Engineer: The target is a resolvase/invertase-type recombinase catalytic domain-containing protein from Actinomyces: MHTPEEIIIPGSRAIGYRRIIPDDSIASISRCCQQYSLNNIGLYYDLPDETAGIDRALHVAASPANNIRYLITPTIDHPTGGSQERYHRLIGALAATGLGLIITKPEPTLITVRSNT

The starting design is an 80-residue minibinder: SKEELERAEEELRKLRDEIHSFIEENFAAKGVPHTPFPGKSGGEIFADVEPSPEAVEELKRLAKELQELVEKIKELRKQQ

Predicted structure:
């Protein structure tokens, strides 16, 4: 049960998300997709003080027609901005959609959130 | 000091717009989709766009400039 759900499945569709800050690079998401043969269909972003990028990413990922399996981001602080409220909303969205979260730094790690359904 | 804050906030709006435009020109994929989602900020880049190393370094520089400006504004607001 857990082992198949805990591995990154090659060929899966994914989207990336990152904040635009000075010490990060878009290449970490691209390299993750190359390493695991993921079909990355888009990269969403936010500047400081912006939150619409992560909301757009989650909206796109939630649509069943897009068949997106993973959200890829450098660290958990990127989509949450360090906010406990946004962290809880992110976790809730992952649980509701079944979307896997891949953290690329320091190395790609898959996080799956259990649903209570 | 109030005038300094207003100038810094105008610089922030301009820099934010500059960075969005830079990303759209240098990182945006073909046929960037319309988003129906409400919101004034944020954007997307298609994954099949390969940015030049020069564009990546320039984005890092712009992001650092933006971070410094945000910090400057925080300090100016404390002086109010």
């Amino acid at each position: 049960m857990h082992t198949p759900e805990e591995i990154i499945i090659p060929g899966s569709r994914a989207i990336g998300y990152r904040r635009i800050i000075p010490d990060d690079s878009i290449a970490s998401i691209s390299r993750c997709c190359q390493q695991y043969s993921l079909n990355n269909i888009g990269l969403y972003y936010d500047l400081p003080d912006e939150t619409a990028g992560i909301d757009r990413a989650l909206h796109v990922a939630a649509s069943p027609a897009n068949n997106i399996r993973y959200l890829i981001t450098p660290t958990i602080d990127h989509p949450t901005g360090g906010s406990q409220e946004r962290y809880h909303r992110l976790i809730g969205a992952l649980a509701a959609t079944g979307l896997g979260l891949i953290i690329t730094k320091p190395e790609p790690t898959l996080i799956t959130v259990r649903s209570n359904t | 000091s109030k005038e300094e804050l207003e100038r810094a906030e105008e610089e922030l709006r301009k820099l934010r717009d500059e960075i969005h435009s830079f990303i759209e020109e240098n990182f945006a994929a073909k046929g960037v989709p319309h988003t129906p989602f409400p919101g004034k900020s944020g954007g997307e880049i298609f994954a099949d766009v390969e940015p030049s190393p020069e564009a990546v370094e320039e984005l890092k520089r712009l992001a650092k400039e933006l971070q410094e400006l945000v910090e400057k504004i925080k300090e100016l607001r404390k002086q109010q």

How does it sit?

Analyst: Every structure and outcome here is computed, not measured. The binder's strand pairs with a target strand, G43 and I45 making backbone hydrogen bonds to target Y45 and L43. Its two helices cover target I20, P22, I26 and L47, and its R16 forms a salt bridge with target E50.

Engineer: The first step is F37Y+Q67E. Binder F37 has no steady partner, and Q67 rests on target P22. Does this weaken the hold?

Analyst: No, the predicted hold is about the same, so the start remains the working design. Y37 reaches target R56 and E67 keeps target P22, with no evident benefit.

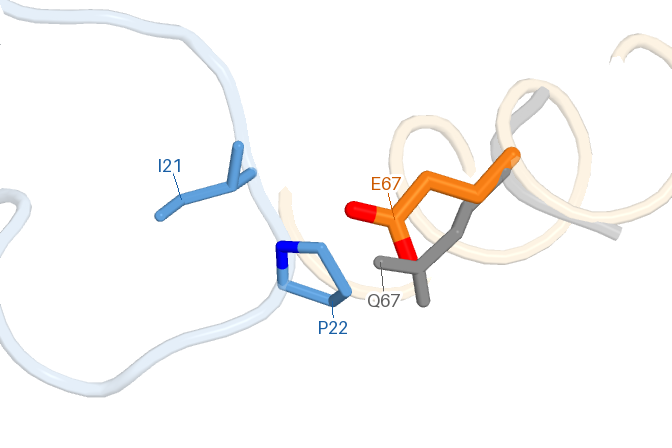
Q67E beside target I21 and P22, with the old side chain gray, the new one orange and target residues blue. In every panel, a dashed line is a polar contact in that particular model; the description keeps to bonds found in a majority of the models.

Engineer: I19Y+F37D changes that loop position and I19, which lies against target L47. Does it improve or spoil binding?

Analyst: It is predicted to spoil it. No reliable placement emerges; tyrosine may crowd the helix face, but either swap could be responsible.

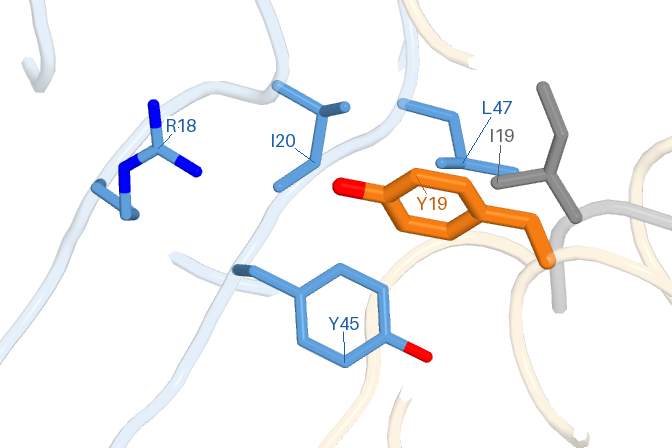
I19Y with target R18, I20, Y45 and L47.

Engineer: In D48P+V56I, neither old residue steadily touches the target. Is binding raised, lowered or preserved?

Analyst: Predicted binding rises greatly, and this becomes the working design. Binder P48 nestles against target N40, G42 and L43, and I56 meets target I26. Binder A47 gains a backbone bond to target I41, while binder E50 reaches target S30 and Q34. Proline may stiffen the loop and extend the strand pairing, though the swaps' effects cannot be separated.

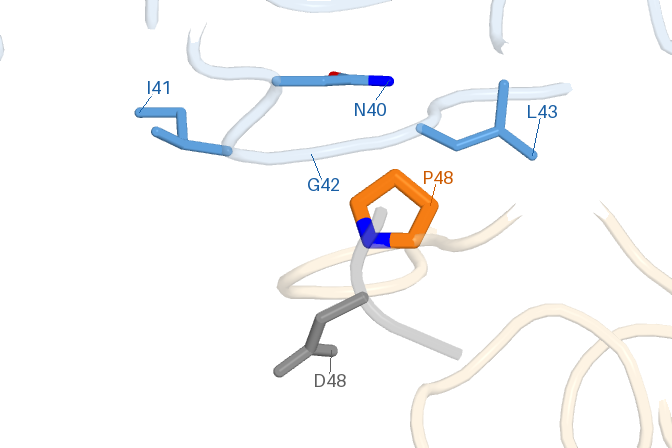
D48P with target N40, I41, G42 and L43.

Engineer: For S41A+F46Y, loop residue S41 grazes target E50 and A52, and strand residue F46 grazes target I41. Does the grip loosen?

Analyst: No, the modelled grip is much the same, and neither swap is kept. Both positions remain peripheral, which probably explains the tolerance.

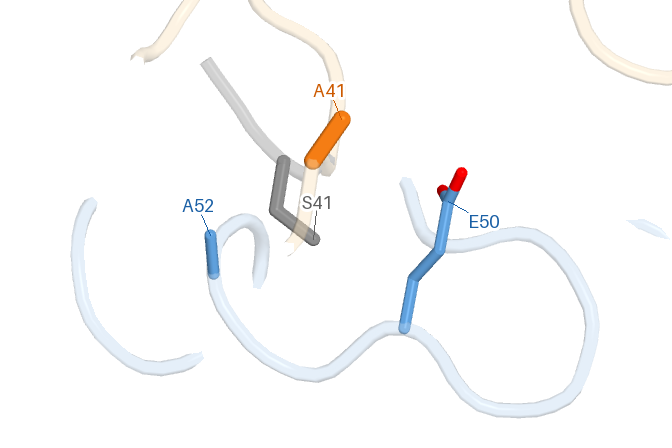
S41A near target E50 and A52.

Engineer: Does E44K+L59N help or harm? Binder E44 hydrogen-bonds to target Y44, and L59 covers target I26.

Analyst: It harms predicted binding severely. K44 only skims the target strand, N59 bonds to target R18 and D23, and binder A47 loses its backbone bond. New polar contacts apparently cannot replace the old hydrogen bond and hydrophobic cover.

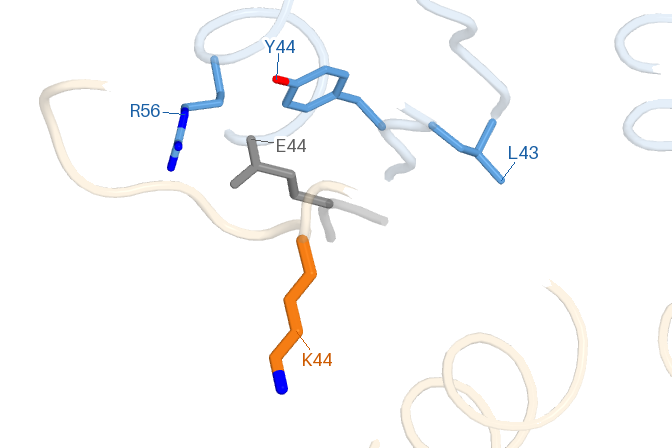
E44K with target L43, Y44 and R56.

Engineer: R16Y+S41D alters the peripheral serine and R16, which touches target L47, P48 and E50. Does binding rise, fall or hold?

Analyst: It is expected to fall. Y16 keeps those neighbours but loses the salt bridge, and D41 sits against target E50. Removing a positive charge and adding a negative one beside that glutamate is probably unfavorable.

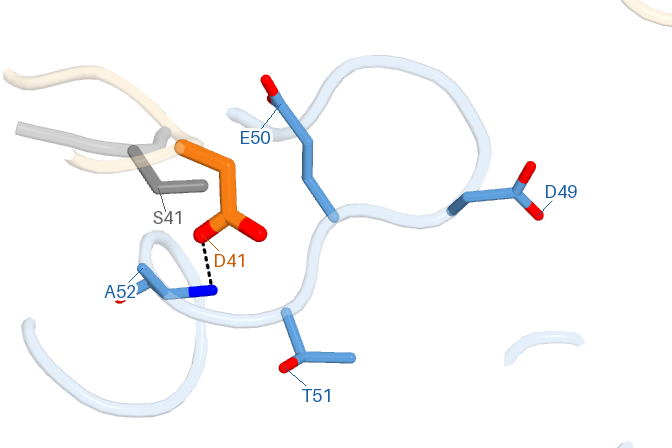
S41D with target D49, E50, T51 and A52.

Engineer: K60Y+Q67K changes the second helix, where K60 touches target I26 and Q67 target P22. Is the hold reduced?

Analyst: Yes, the computed hold is reduced. Y60 lies on target P22 and D23 instead, while K67 keeps its partner. Less cover for target I26 may be the cost.

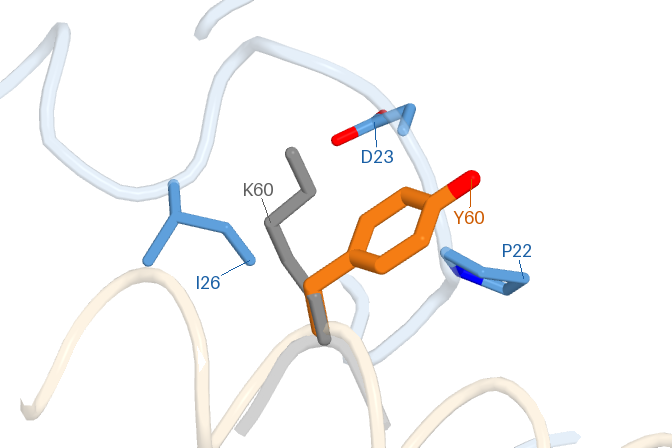
K60Y with target P22, D23 and I26.

Engineer: G42A+G43S replaces two glycines that bond through their backbones to target E50 and Y45, respectively. Does it tend to improve or spoil binding?

Analyst: It tends to spoil it, in the prediction. Both new residues bond to target Y45, and binder F37 gains contacts, but position 42's bond to target E50 disappears. The entry to the strand may need glycine's flexibility.

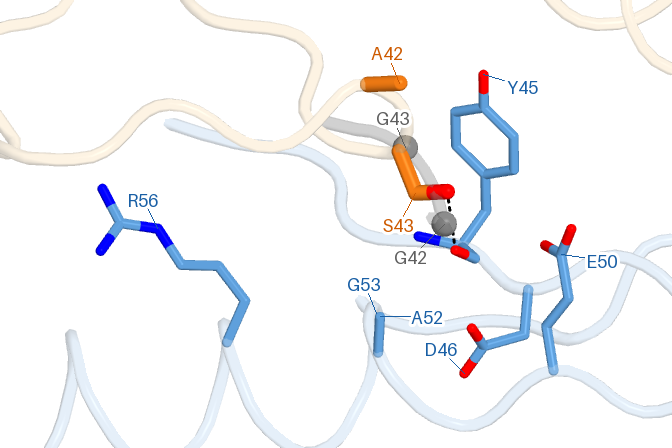
G42A+G43S with target Y45, D46, E50 and R56.

Engineer: In A47G+A63S, A47 pairs with target I41, and A63 sits against target I20, I21 and P22. Which way does binding move?

Analyst: Predicted binding drops sharply. G47 loses the pairing, binder P48 loses its packing, and S63 no longer reaches target P22. Glycine may loosen the loop, and serine may suit the nonpolar patch poorly.

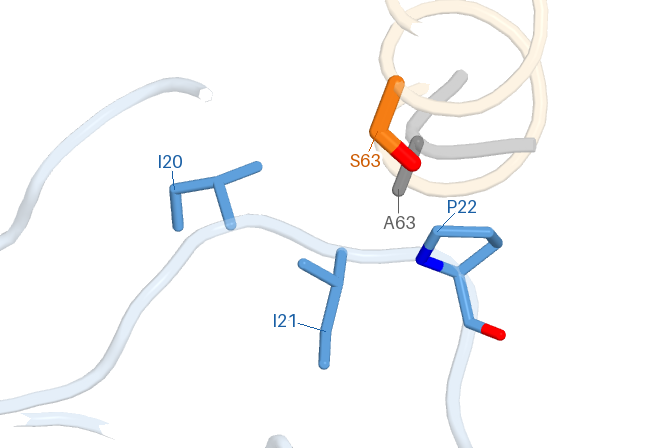
A63S with target I20, I21 and P22.

Engineer: Does I23W+G43Y weaken the grip? Binder I23 rests on target I20 and Y45, and G43 pairs with that tyrosine's backbone.

Analyst: Yes, the modelled grip is far weaker. W23 additionally reaches target R18 and L43, but the backbone bonds at binder positions 43, 45 and 47 vanish. The added bulk probably pries the strands apart.

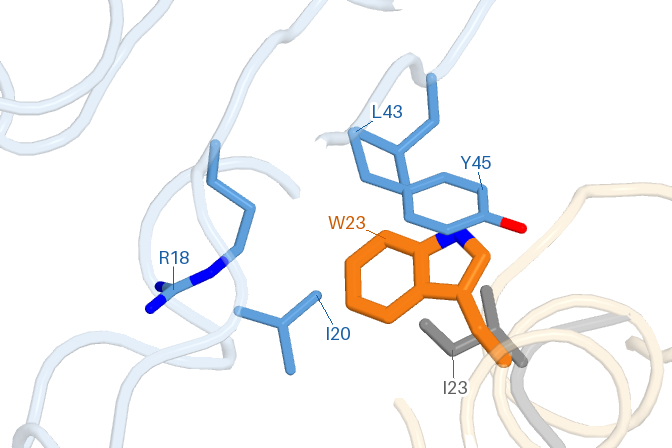
I23W with target R18, I20, L43 and Y45.

Engineer: I23Y+A63R replaces two helix residues that both touch target I20. Does it improve or spoil binding?

Analyst: It spoils predicted binding badly. There is no dependable pose to interpret, though large, more polar groups may not fit this hydrophobic patch.

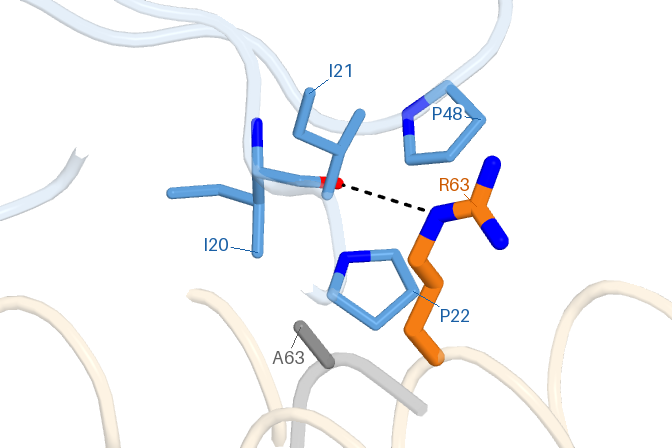
A63R with target I20, I21, P22 and P48.

Engineer: With K40I+P48E, loop residue K40 has no steady partner, while the proline touches target N40, G42 and L43. Is binding raised, lowered or preserved?

Analyst: Greatly lowered, by prediction. I40 finds target R56, but E48 keeps only target L43, and binder A47 comes unpaired. That fits proline shaping the loop.

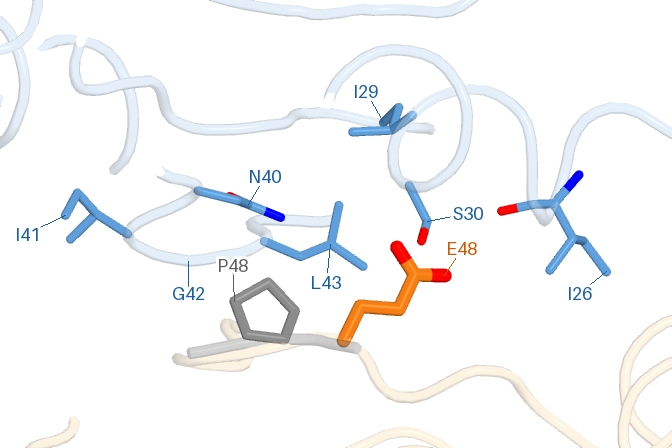
P48E with target S30, N40, I41, G42 and L43.

Engineer: F37W+P48Y replaces the same proline and F37, which now brushes target R56. Does the hold suffer?

Analyst: Yes, the expected hold suffers heavily. W37 leans on target R56 and Y48 on target S30 and L43, yet binder A47 again loses its bond. Aromatic packing seems a poor substitute for backbone restraint.

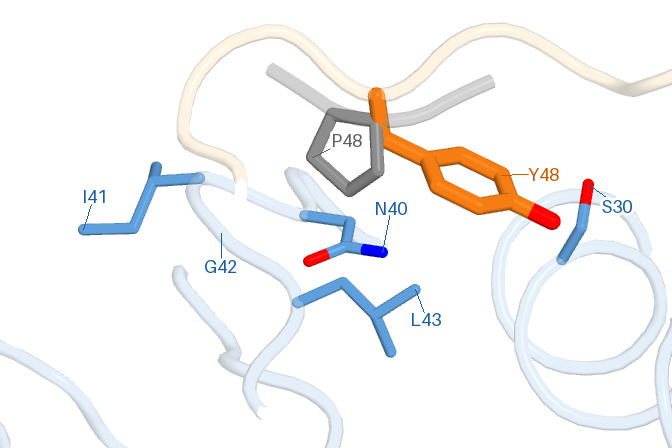
P48Y with target S30, N40, I41, G42 and L43.

Engineer: Does I45R+Q67L help or harm? Binder I45 pairs with target L43 and touches target Y45; Q67 meets target P22.

Analyst: It does great harm to computed binding. The binder shifts, R45 merely grazes target I41, and the strand pairing breaks, although L67 touches target P22 and P48. Arginine probably fits that nonpolar strand site badly.

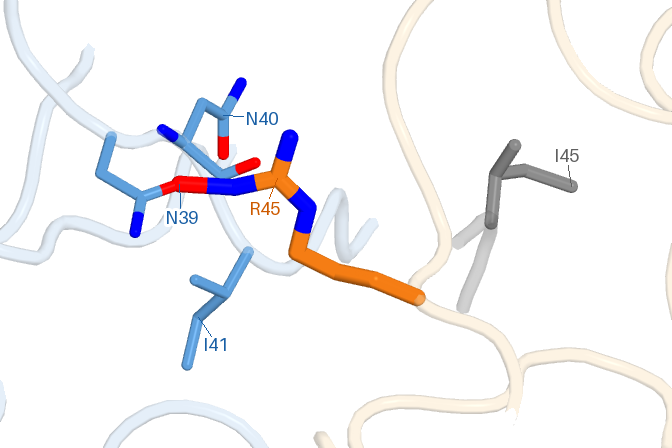
I45R near target N39, N40 and I41, with the old binder laid onto the new pose.

Engineer: H20W+P48L replaces H20, which hydrogen-bonds to target Y45 and E50, and the loop proline that rests on target L43. Does binding rise, fall or hold?

Analyst: Predicted binding falls steeply, with no trustworthy placement. Losing histidine's bonds, proline's rigidity or both could explain it.

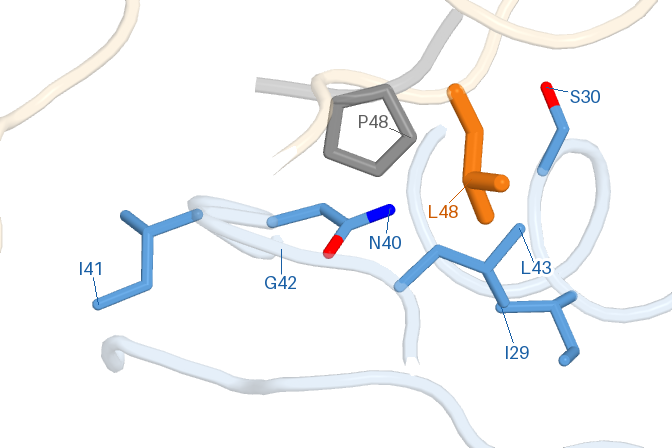
P48L with target I29, S30, N40, G42 and L43.

Engineer: P48Y+Q67P revisits that loop proline along with the glutamine on target P22. Is the grip reduced?

Analyst: Yes, the modelled grip is greatly reduced. Y48 again meets target S30 and L43 with binder A47 unpaired, and P67 moves to target P48. The recurring loss points to binder position 48, though proline may also distort the helix.

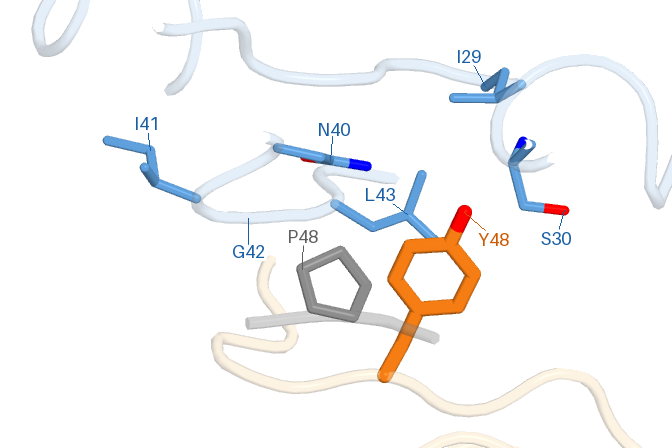
P48Y with target I29, S30, N40, I41 and L43.

Engineer: Does R16K+I23L improve or spoil binding? Binder R16 contacts target L47, P48 and E50, and I23 target I20 and Y45.

Analyst: It is predicted to improve it, and both swaps join the working design. K16 keeps target L47 and the salt bridge but drops the bond to target P48's backbone; L23 keeps both partners. The contacts don't explain the gain.

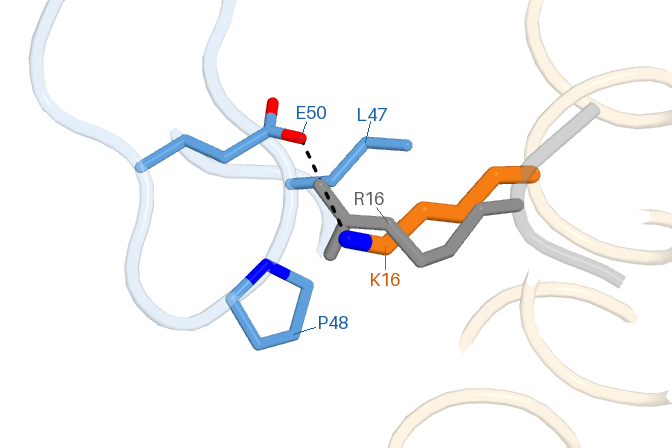
R16K with target L47, P48 and E50.

Engineer: Which design is best overall?

Analyst: The one carrying R16K+I23L+D48P+V56I, predicted to bind far better than the start: SKEELERAEEELRKLKDEIHSFLEENFAAKGVPHTPFPGKSGGEIFAPVEPSPEAIEELKRLAKELQELVEKIKELRKQQ

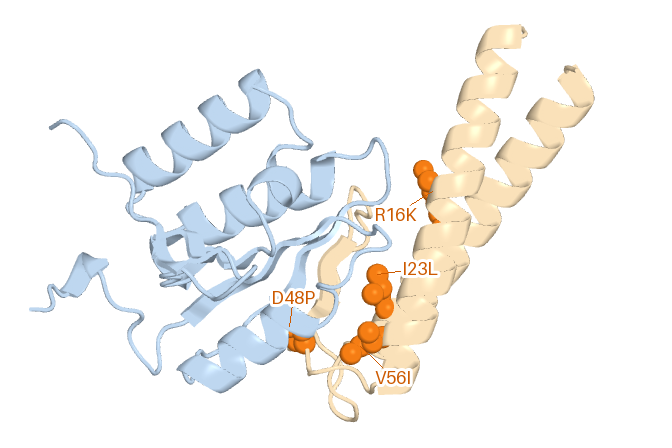
The final complex, target pale blue and binder pale orange, with side chains that differ from the start as orange spheres.

Engineer: What does this target want from a binder?

Analyst: The predictions favor backbone pairing with target Y45, L43 and I41 through binder G43, I45 and A47, with glycine at 42, glutamate at 44 and proline at 48. They favor moderate aliphatic side chains at binder 23, 56 and 59 over target I20 and I26, and small alanine at 63. On the first helix, they favor a positive charge at 16 facing target E50 and histidine at 20 bonding to target Y45.

Since the swaps come in pairs, individual blame is uncertain. Still, the predictions argue against replacing binder P48, putting bulky aromatics at 19, 20, 23 or 43, or placing positive charges at 44 or 45. Extra side-chain contacts never make up for broken strand pairing in these models.